# Designing a minibinder against TsaE

The target is TsaE, a tRNA threonylcarbamoyladenosine biosynthesis protein from Acholeplasmataceae. The surface covered by the binder comprises an exposed beta strand, nearby loops and a helical patch rich in acidic residues and tyrosines.

Target sequence: MIKKTHHQSETIELGKWLGHKVKNQKAVILLEGDLGAGKTTFTKGIALGYGITRNISSPTFTIMKSYQVEEKQMHHLDLYRLDEHTEDYDLEEYIQEGDLVVIEWPNQAPQLIPLEYIKVKLTYLGDENREISITSVGKSYEKLGL

Starting binder, 67 residues: MRFRRIFPIKDLTIVVELDDEGELTINVSPKGLEFIYEVSDKEEAFRIIYEKLKKIARRVVERELAQ

Predicted structure:
């Protein structure tokens, strides 16, 4: 699907819609978009819709922030700074382990990406306007009608 | 119930911090991993810290023995 948003609150609400769609299953969500395209804003929405109600922030100097709220675990990864040291991290295990896994800059480490996922592409259109594309790969998500 | 502690394990530095609002953070450097929990008291925090440190230490040992 493709949606346009004109305010940060609309981007949060679309993220919340997606989070709610997947709230009863494991979900791996890939976020593609340039810096400032709204990836963290959308991630806040996803977390809320999934039932993870704490504040989410994008890591500045970390690769993964993990949030445990009640029975649910969210792993928020940002692979932008990943380099030749990737082999020293056990990130595949964390991606498998999380209930909700959100990965920013997934193309930095394609070997870490599971076979099935939801892909969200955020395109900056100027001011607060965004174009948001949501597609799925694999049988785990085909019943969601994305 | 605030505290802050540092646990070195091999080449990792693990910083554990609990604030007055019940947010427990466990930061693993230089790997860049941060784990965030809400806890109701220090006993819950200590249990989480122990289990996380044990898991991290086990992974470090397993990796060293596989080389």
């Amino acid at each position: 699907m493709i949606k346009k948003t004109h305010h940060q609150s609309e981007t949060i609400e679309l993220g919340k819609w997606l989070g709610h769609k997947v709230k009863n299953q494991k979900a791996v969500i890939l976020l593609e978009g340039d810096l400032g395209a709204g990836k963290t804003t959308f991630t806040k929405g996803i977390a809320l819709g999934y039932g993870i109600t704490r504040n989410i922030s994008s890591p500045t100097f970390t690769i993964m922030k993990s949030y445990q709220v009640e029975e649910k675990q969210m792993h928020h990864l940002d692979l932008y700074r990943l380099d030749e040291h990737t082999e020293d991290y056990d990130l595949e295990e964390y991606i498998q382990e999380g209930d909700l896994v959100v990965i920013e800059w997934p193309n930095q480490a394609p070997q870490l990406i599971p076979l099935e996922y939801i892909k969200v592409k955020l395109t900056y259109l100027g001011d607060e306007n965004r174009e948001i594309s949501i597609t799925s790969v694999g049988k785990s998500y085909e019943k969601l009608g994305l | 119930m605030r505290f802050r502690r540092i646990f070195p394990i091999k080449d990792l530095t693990i910083v554990v911090e609990l604030d007055d609002e019940g947010e427990l953070t466990i930061n693993v450097s230089p790997k860049g991993l941060e784990f965030i929990y809400e806890v109701s008291d220090k006993e819950e925090a200590f249990r989480i810290i122990y289990e996380k440190l044990k898991k991290i230490a086990r992974r470090v040992v397993e990796r060293e023995l596989a080389q």

All structures and outcomes here are computed predictions, and none was measured. Each variant alters the baseline, the best binder so far.

## 1. Glu34Pro/Phe35Leu

Problem: In binder strand 4, Glu34 makes backbone hydrogen bonds with target Met64 and Ser66 and touches Lys65. Phe35 rests against target Met64, Ser66 and Tyr94. How do proline and leucine fare?

Solution: They are expected to hurt greatly, and no reliable binding pose emerges. Proline lacks the amide hydrogen used in strand pairing, a likely cause, though losing the aromatic ring may also matter.

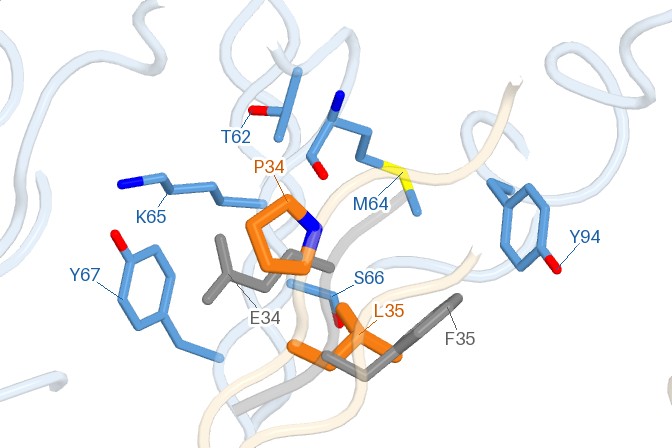
Glu34Pro/Phe35Leu overlaid on the baseline pose, with old side chains gray, new ones orange and target residues, including Met64, Ser66 and Tyr94, blue. Dashes in these pictures mark polar contacts in a single prediction; some don't hold up in repeat predictions, and the text doesn't count them.

## 2. Glu34Lys/Ile36Met

Problem: Glu34 lies against target Lys65, while Ile36 pairs with the backbone of target Ser66 and Gln68 and touches Tyr67. What follows from replacing both?

Solution: The variant is far inferior by the score and cannot be placed confidently. Repulsion between the new lysine and target Lys65 is plausible, but methionine may contribute.

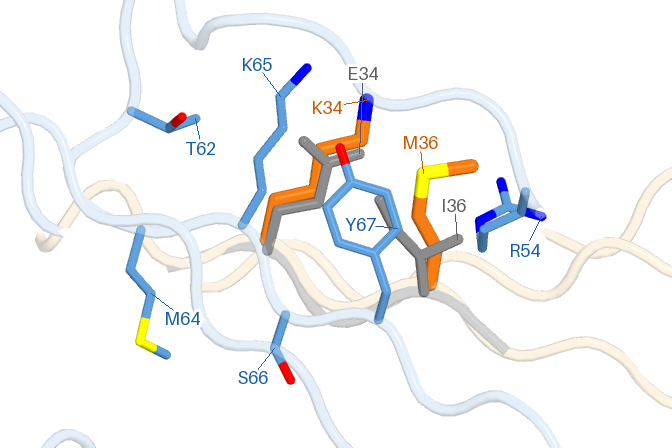
Glu34Lys/Ile36Met overlaid on the baseline pose near target Lys65 and Tyr67.

## 3. Gly32Glu/Arg63Lys

Problem: Gly32, in strand 4, bonds to the backbone of target Ile63 and Met64. The binder's helical Arg63 has no stable contact. Do these changes help?

Solution: They are expected to hurt. Glu32 keeps the pairing, touches target Thr62 and Ile63 and forms a salt bridge with Arg81, while Lys63 bridges to target Asp90. These added contacts leave the decline unexplained.

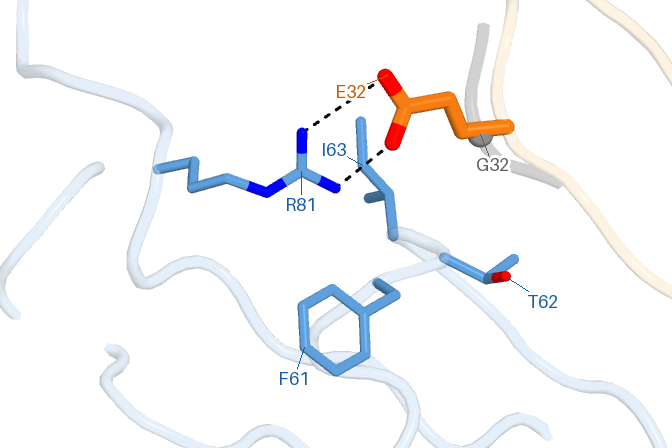
Gly32Glu beside target Thr62, Ile63 and Arg81.

## 4. Glu34Arg/Glu38Gly

Problem: Glu34 touches target Lys65, and Glu38, further along strand 4, forms a salt bridge with target Arg54. What happens without these acids?

Solution: By the score, the result is far inferior. Arg34 retains the backbone bonds but leaves target Lys65, and Gly38 hardly reaches target Arg54. Making the strand more positive probably suits these basic neighbours poorly.

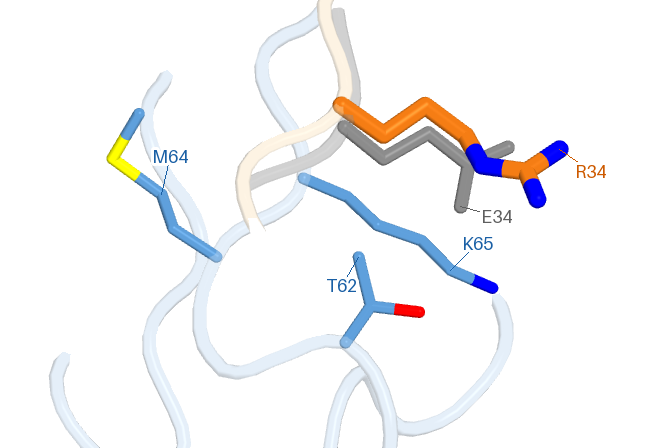
Glu34Arg near target Thr62, Met64 and Lys65.

## 5. Ile36Leu/Glu38Asp

Problem: Ile36 contacts target Tyr67, and Glu38 pairs with target Arg54. What do two conservative changes do?

Solution: Together they are expected to hurt. Leu36 keeps its backbone bonds and touches target Tyr67 and Arg54, while Asp38 preserves the salt bridge. The contacts offer no clear cause, although leucine generally favors strands less than isoleucine does.

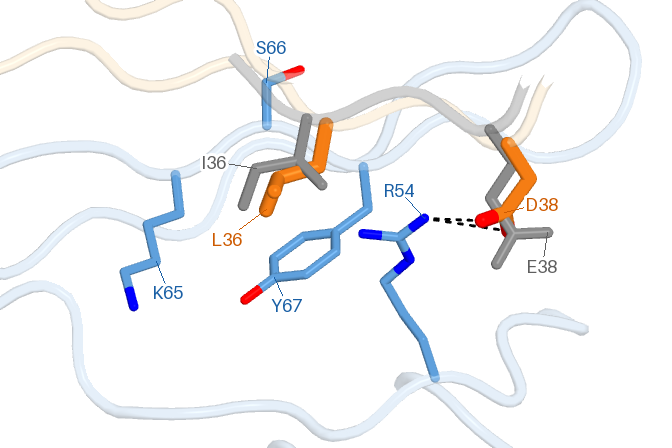
Ile36Leu/Glu38Asp beside target Arg54 and Tyr67.

## 6. Pro8Gln/Lys55Asp

Problem: Pro8, in strand 1, has no lasting target contact. Lys55, in the binder helix, bridges to target Glu97. How does replacing them turn out?

Solution: The variant is superior by the score and becomes the baseline. Gln8 makes no stable contact, and Asp55 only grazes target Tyr94. Elsewhere, binder Lys31 and Arg63 gain contacts with target Asp90, and binder Glu62 nears the like-charged target Glu93. The helix may settle differently, or strand 1 may benefit from losing proline; neither change is tested alone.

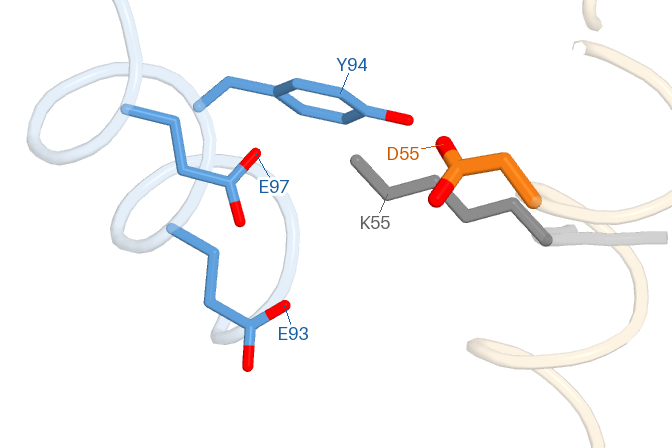
Lys55Asp near target Glu93, Tyr94 and Glu97.

## 7. Ile36Met/Arg63Tyr

Problem: In this baseline, Ile36 touches target Lys65 and Tyr67. Arg63 leans on target Tyr89 and bridges to Asp90 and Glu93. How do methionine and tyrosine compare?

Solution: The pair is inferior by the score. Met36 preserves the strand contacts, whereas Tyr63 holds none, so the lost salt bridges are the likelier cause.

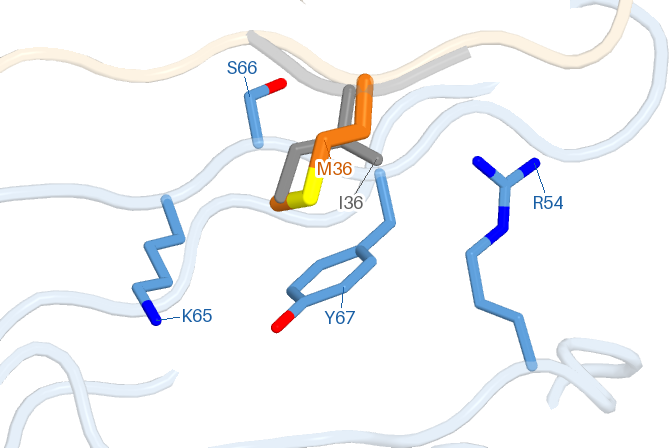
Ile36Met beside target Lys65, Ser66 and Tyr67.

## 8. Glu23Asn/Lys31Asp

Problem: Glu23, in strand 3, bridges to target Arg54, and the loop residue Lys31 to target Asp88 and Asp90. What does altering their charges do?

Solution: It is expected to hurt badly. Asn23 loses its partner, Asp31 sits near target Asp90, and binder Arg63 lets go of target Tyr89 and Glu93. Lost attraction and new repulsion probably combine.

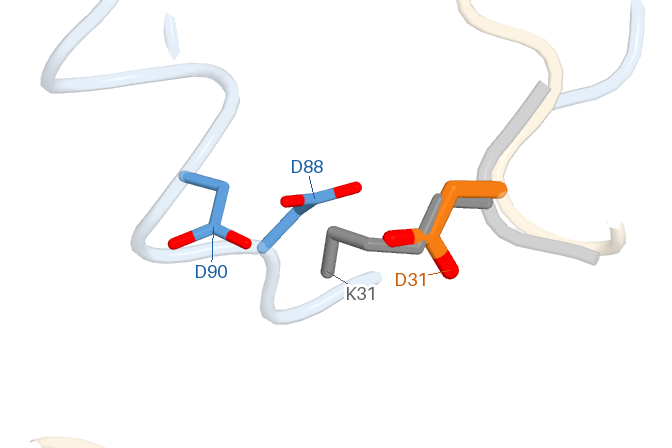
Lys31Asp beside target Asp88 and Asp90.

## 9. Glu34Trp/Phe35Ile

Problem: Glu34 pairs with the target strand beside Lys65, and Phe35 contacts target Met64, Ser66 and Tyr94. What comes of tryptophan and isoleucine here?

Solution: The variant is far inferior by the score, with no dependable pose. Tryptophan may crowd the paired strands, or isoleucine may fill the phenylalanine site poorly.

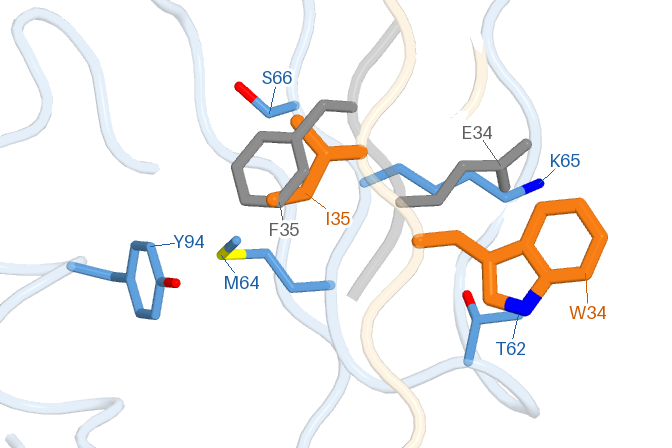
Glu34Trp/Phe35Ile with target Met64, Lys65, Ser66 and Tyr94.

## 10. Tyr37Leu/Arg59Met

Problem: Tyr37, in strand 4, touches target Gln68. The helical Arg59 lies against target Asp90 and Tyr94, hydrogen-bonds to that tyrosine and bridges to Glu93 and Glu97. How do nonpolar replacements fare?

Solution: They are expected to hurt substantially. Leu37 still touches target Gln68 and adds a backbone bond to Arg54. Met59 keeps the packing without the polar bonds, and binder Arg63 loses its contacts too. The acidic patch seems to need positive charge.

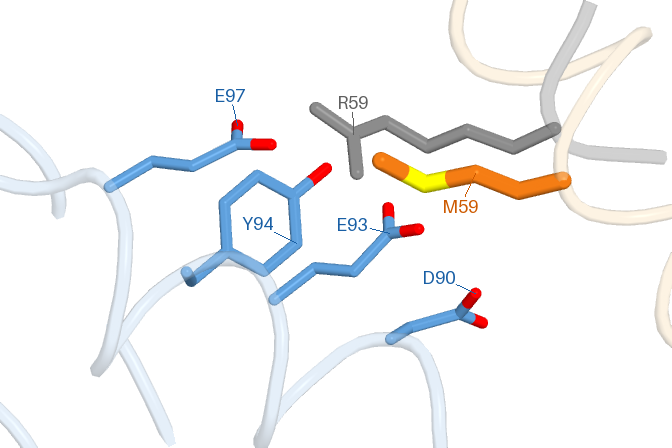
Arg59Met among target Asp90, Glu93, Tyr94 and Glu97.

## 11. Ile36Trp/Arg59Lys

Problem: Ile36 touches target Lys65 and Tyr67, while Arg59 bonds with target Glu93, Tyr94 and Glu97. What do a large ring and a different base bring?

Solution: The score marks this variant as far inferior. Lys59 bridges only to target Glu97 and lacks the hydrogen bond, although binder Arg58 reaches both glutamates. Trp36 lies against target Tyr67 and Arg54, which loses its bridge to binder Glu38. Either disturbance could be responsible.

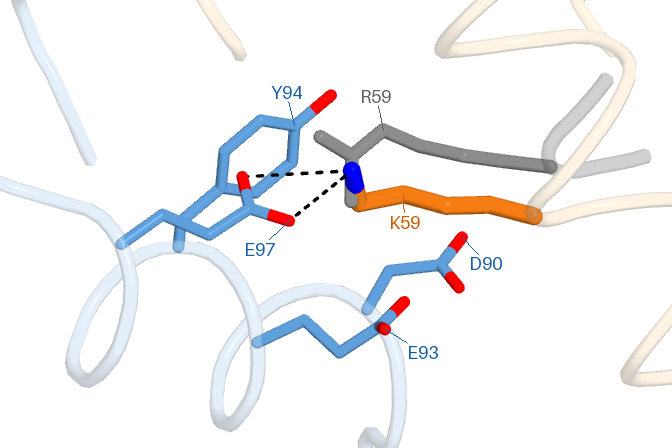
Arg59Lys facing target Glu93, Tyr94 and Glu97.

## 12. Arg59Tyr/Arg63Gln

Problem: Between them, these arginines bridge to target Asp90, Glu93 and Glu97. How do neutral polar side chains perform?

Solution: They are expected to hurt severely. Tyr59 merely brushes target Tyr89 and Asp90, and Gln63 has no stable partner. Hydrogen-bonding groups apparently cannot replace the charge pairing.

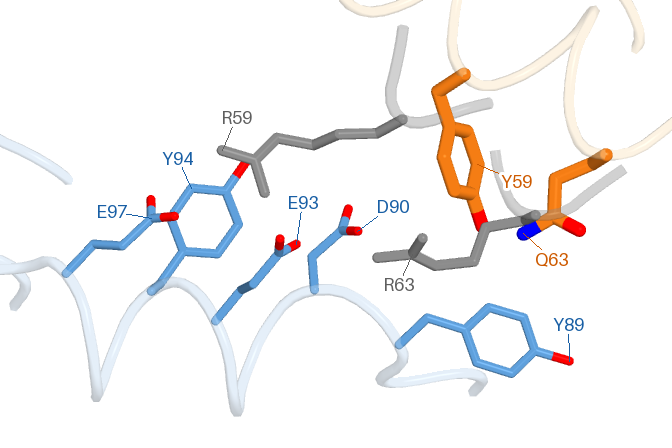
Arg59Tyr/Arg63Gln near target Tyr89, Asp90, Glu93 and Glu97.

## 13. Ile6Val/Val16Ala

Problem: Ile6 and Val16, in binder strands 1 and 2, make no consistent target contact. Does trimming them matter?

Solution: It is expected to help, and both changes join the baseline. Neither new residue engages the target, so contacts do not explain the gain. Packing within the binder may adjust.

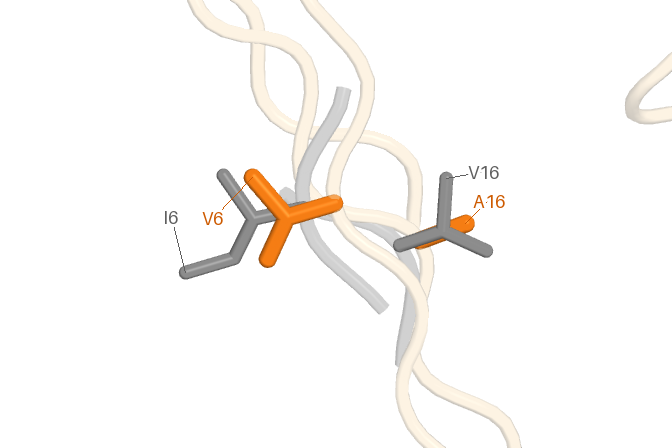
Ile6Val/Val16Ala, with no target residue close enough to draw.

## 14. Arg59Ala/Glu62Asp

Problem: Arg59 bonds with target Glu93, Tyr94 and Glu97, while the binder's helical Glu62 sits near the like charge of target Glu93. What does shortening both do?

Solution: The outcome is far inferior by the score. Neither new residue maintains a target contact. Losing the arginine network probably outweighs any relief from repulsion.

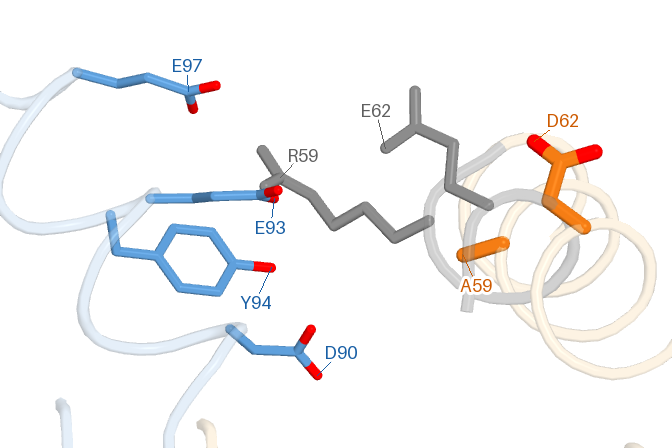
Arg59Ala/Glu62Asp opposite target Glu93, Tyr94 and Glu97.

## 15. Val15Ile/Glu38Asp

Problem: Val15, in strand 2, has no regular target partner, and Glu38 bridges to target Arg54. How does this combination fare?

Solution: It is superior by the score and is carried forward. Asp38 keeps the bridge, and Ile15 gains no contact. Since Glu38Asp also appears in the inferior variant 5, its companion change or the altered baseline probably makes the difference.

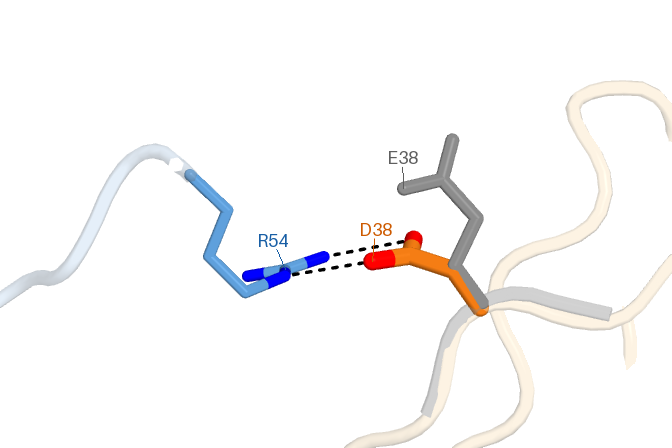
Glu38Asp beside target Arg54.

## 16. Gly32Val/Phe35Leu

Problem: Gly32 pairs with target Ile63 and Met64, and Phe35 sits against target Met64, Ser66 and Tyr94. What do two aliphatic replacements do?

Solution: They are expected to hurt greatly, leaving the pose uncertain. Valine may crowd the strand pairing, and leucine may lack the flat surface this site favors.

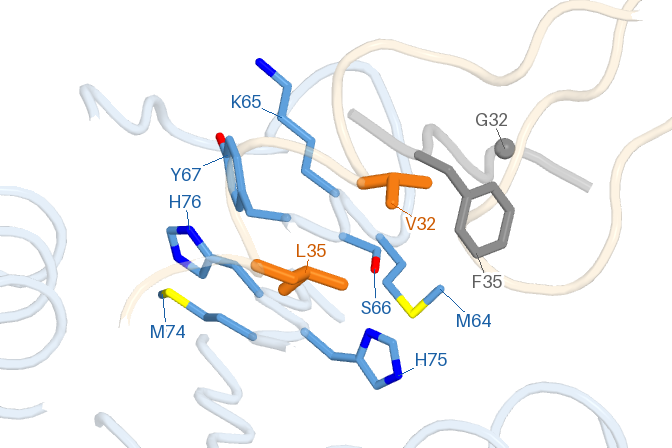
Gly32Val/Phe35Leu overlaid on the baseline pose near target Met64 and Ser66.

## 17. Phe35Ala/Arg59Ala

Problem: Both residues touch target Tyr94, with Phe35 also reaching the target strand and Arg59 the acidic patch. What is the effect of two alanines?

Solution: The variant is far inferior by the score, and no trustworthy pose is found. It probably removes two anchors at once.

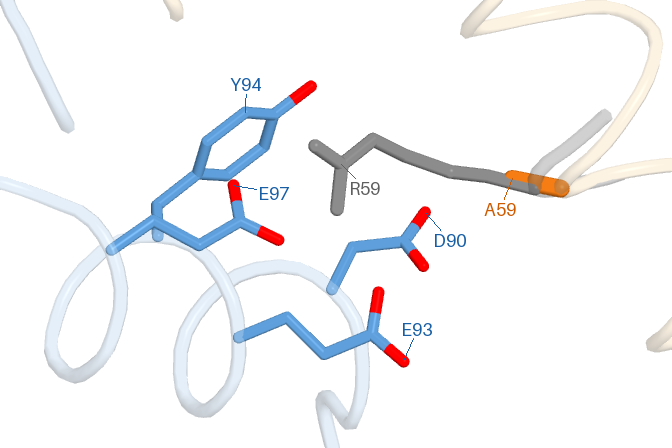
Arg59Ala overlaid on the baseline pose near target Glu93, Tyr94 and Glu97.

## The resulting design

Variant 15 is the overall best, far superior to the start by the score, and its predicted interface is confident. It carries Ile6Val/Pro8Gln/Val15Ile/Val16Ala/Glu38Asp/Lys55Asp.

Final sequence: MRFRRVFQIKDLTIIAELDDEGELTINVSPKGLEFIYDVSDKEEAFRIIYEKLKDIARRVVERELAQ

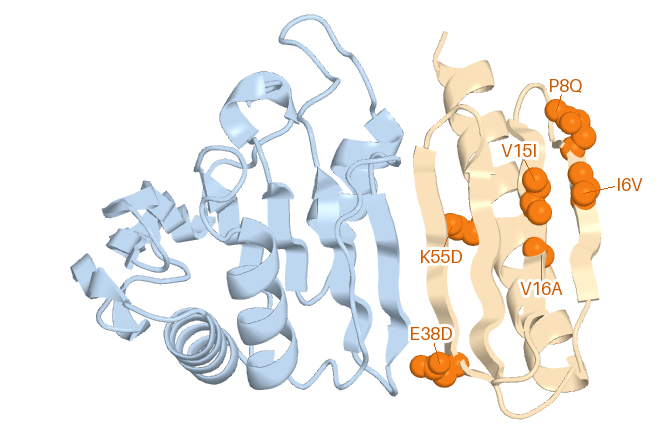
The final complex, with the target pale blue, the binder pale orange and side chains that differ from the start as orange spheres.

## What this target wants

The predictions favor a binder strand paired with the target's Ile63 to Gln68 stretch through Gly32, Glu34 and Ile36. The hydrophobic Leu33 and aromatic Phe35 cover target Met64 and Tyr94, and Tyr37 meets target Gln68.

Around this strand, they favor complementary charges: acids at binder positions 23 and 38 for target Arg54, Lys31 for target Asp88 and Asp90, and arginines at binder positions 59 and 63 for the acidic helix.

They disfavor proline in the paired strand, bases at binder position 34 and an acid at 31. Every variant replacing Glu34, Phe35 or Arg59 fares far worse, though paired changes prevent assigning individual blame. The predicted gains come from variants that preserve these residues and mostly alter positions away from the interface.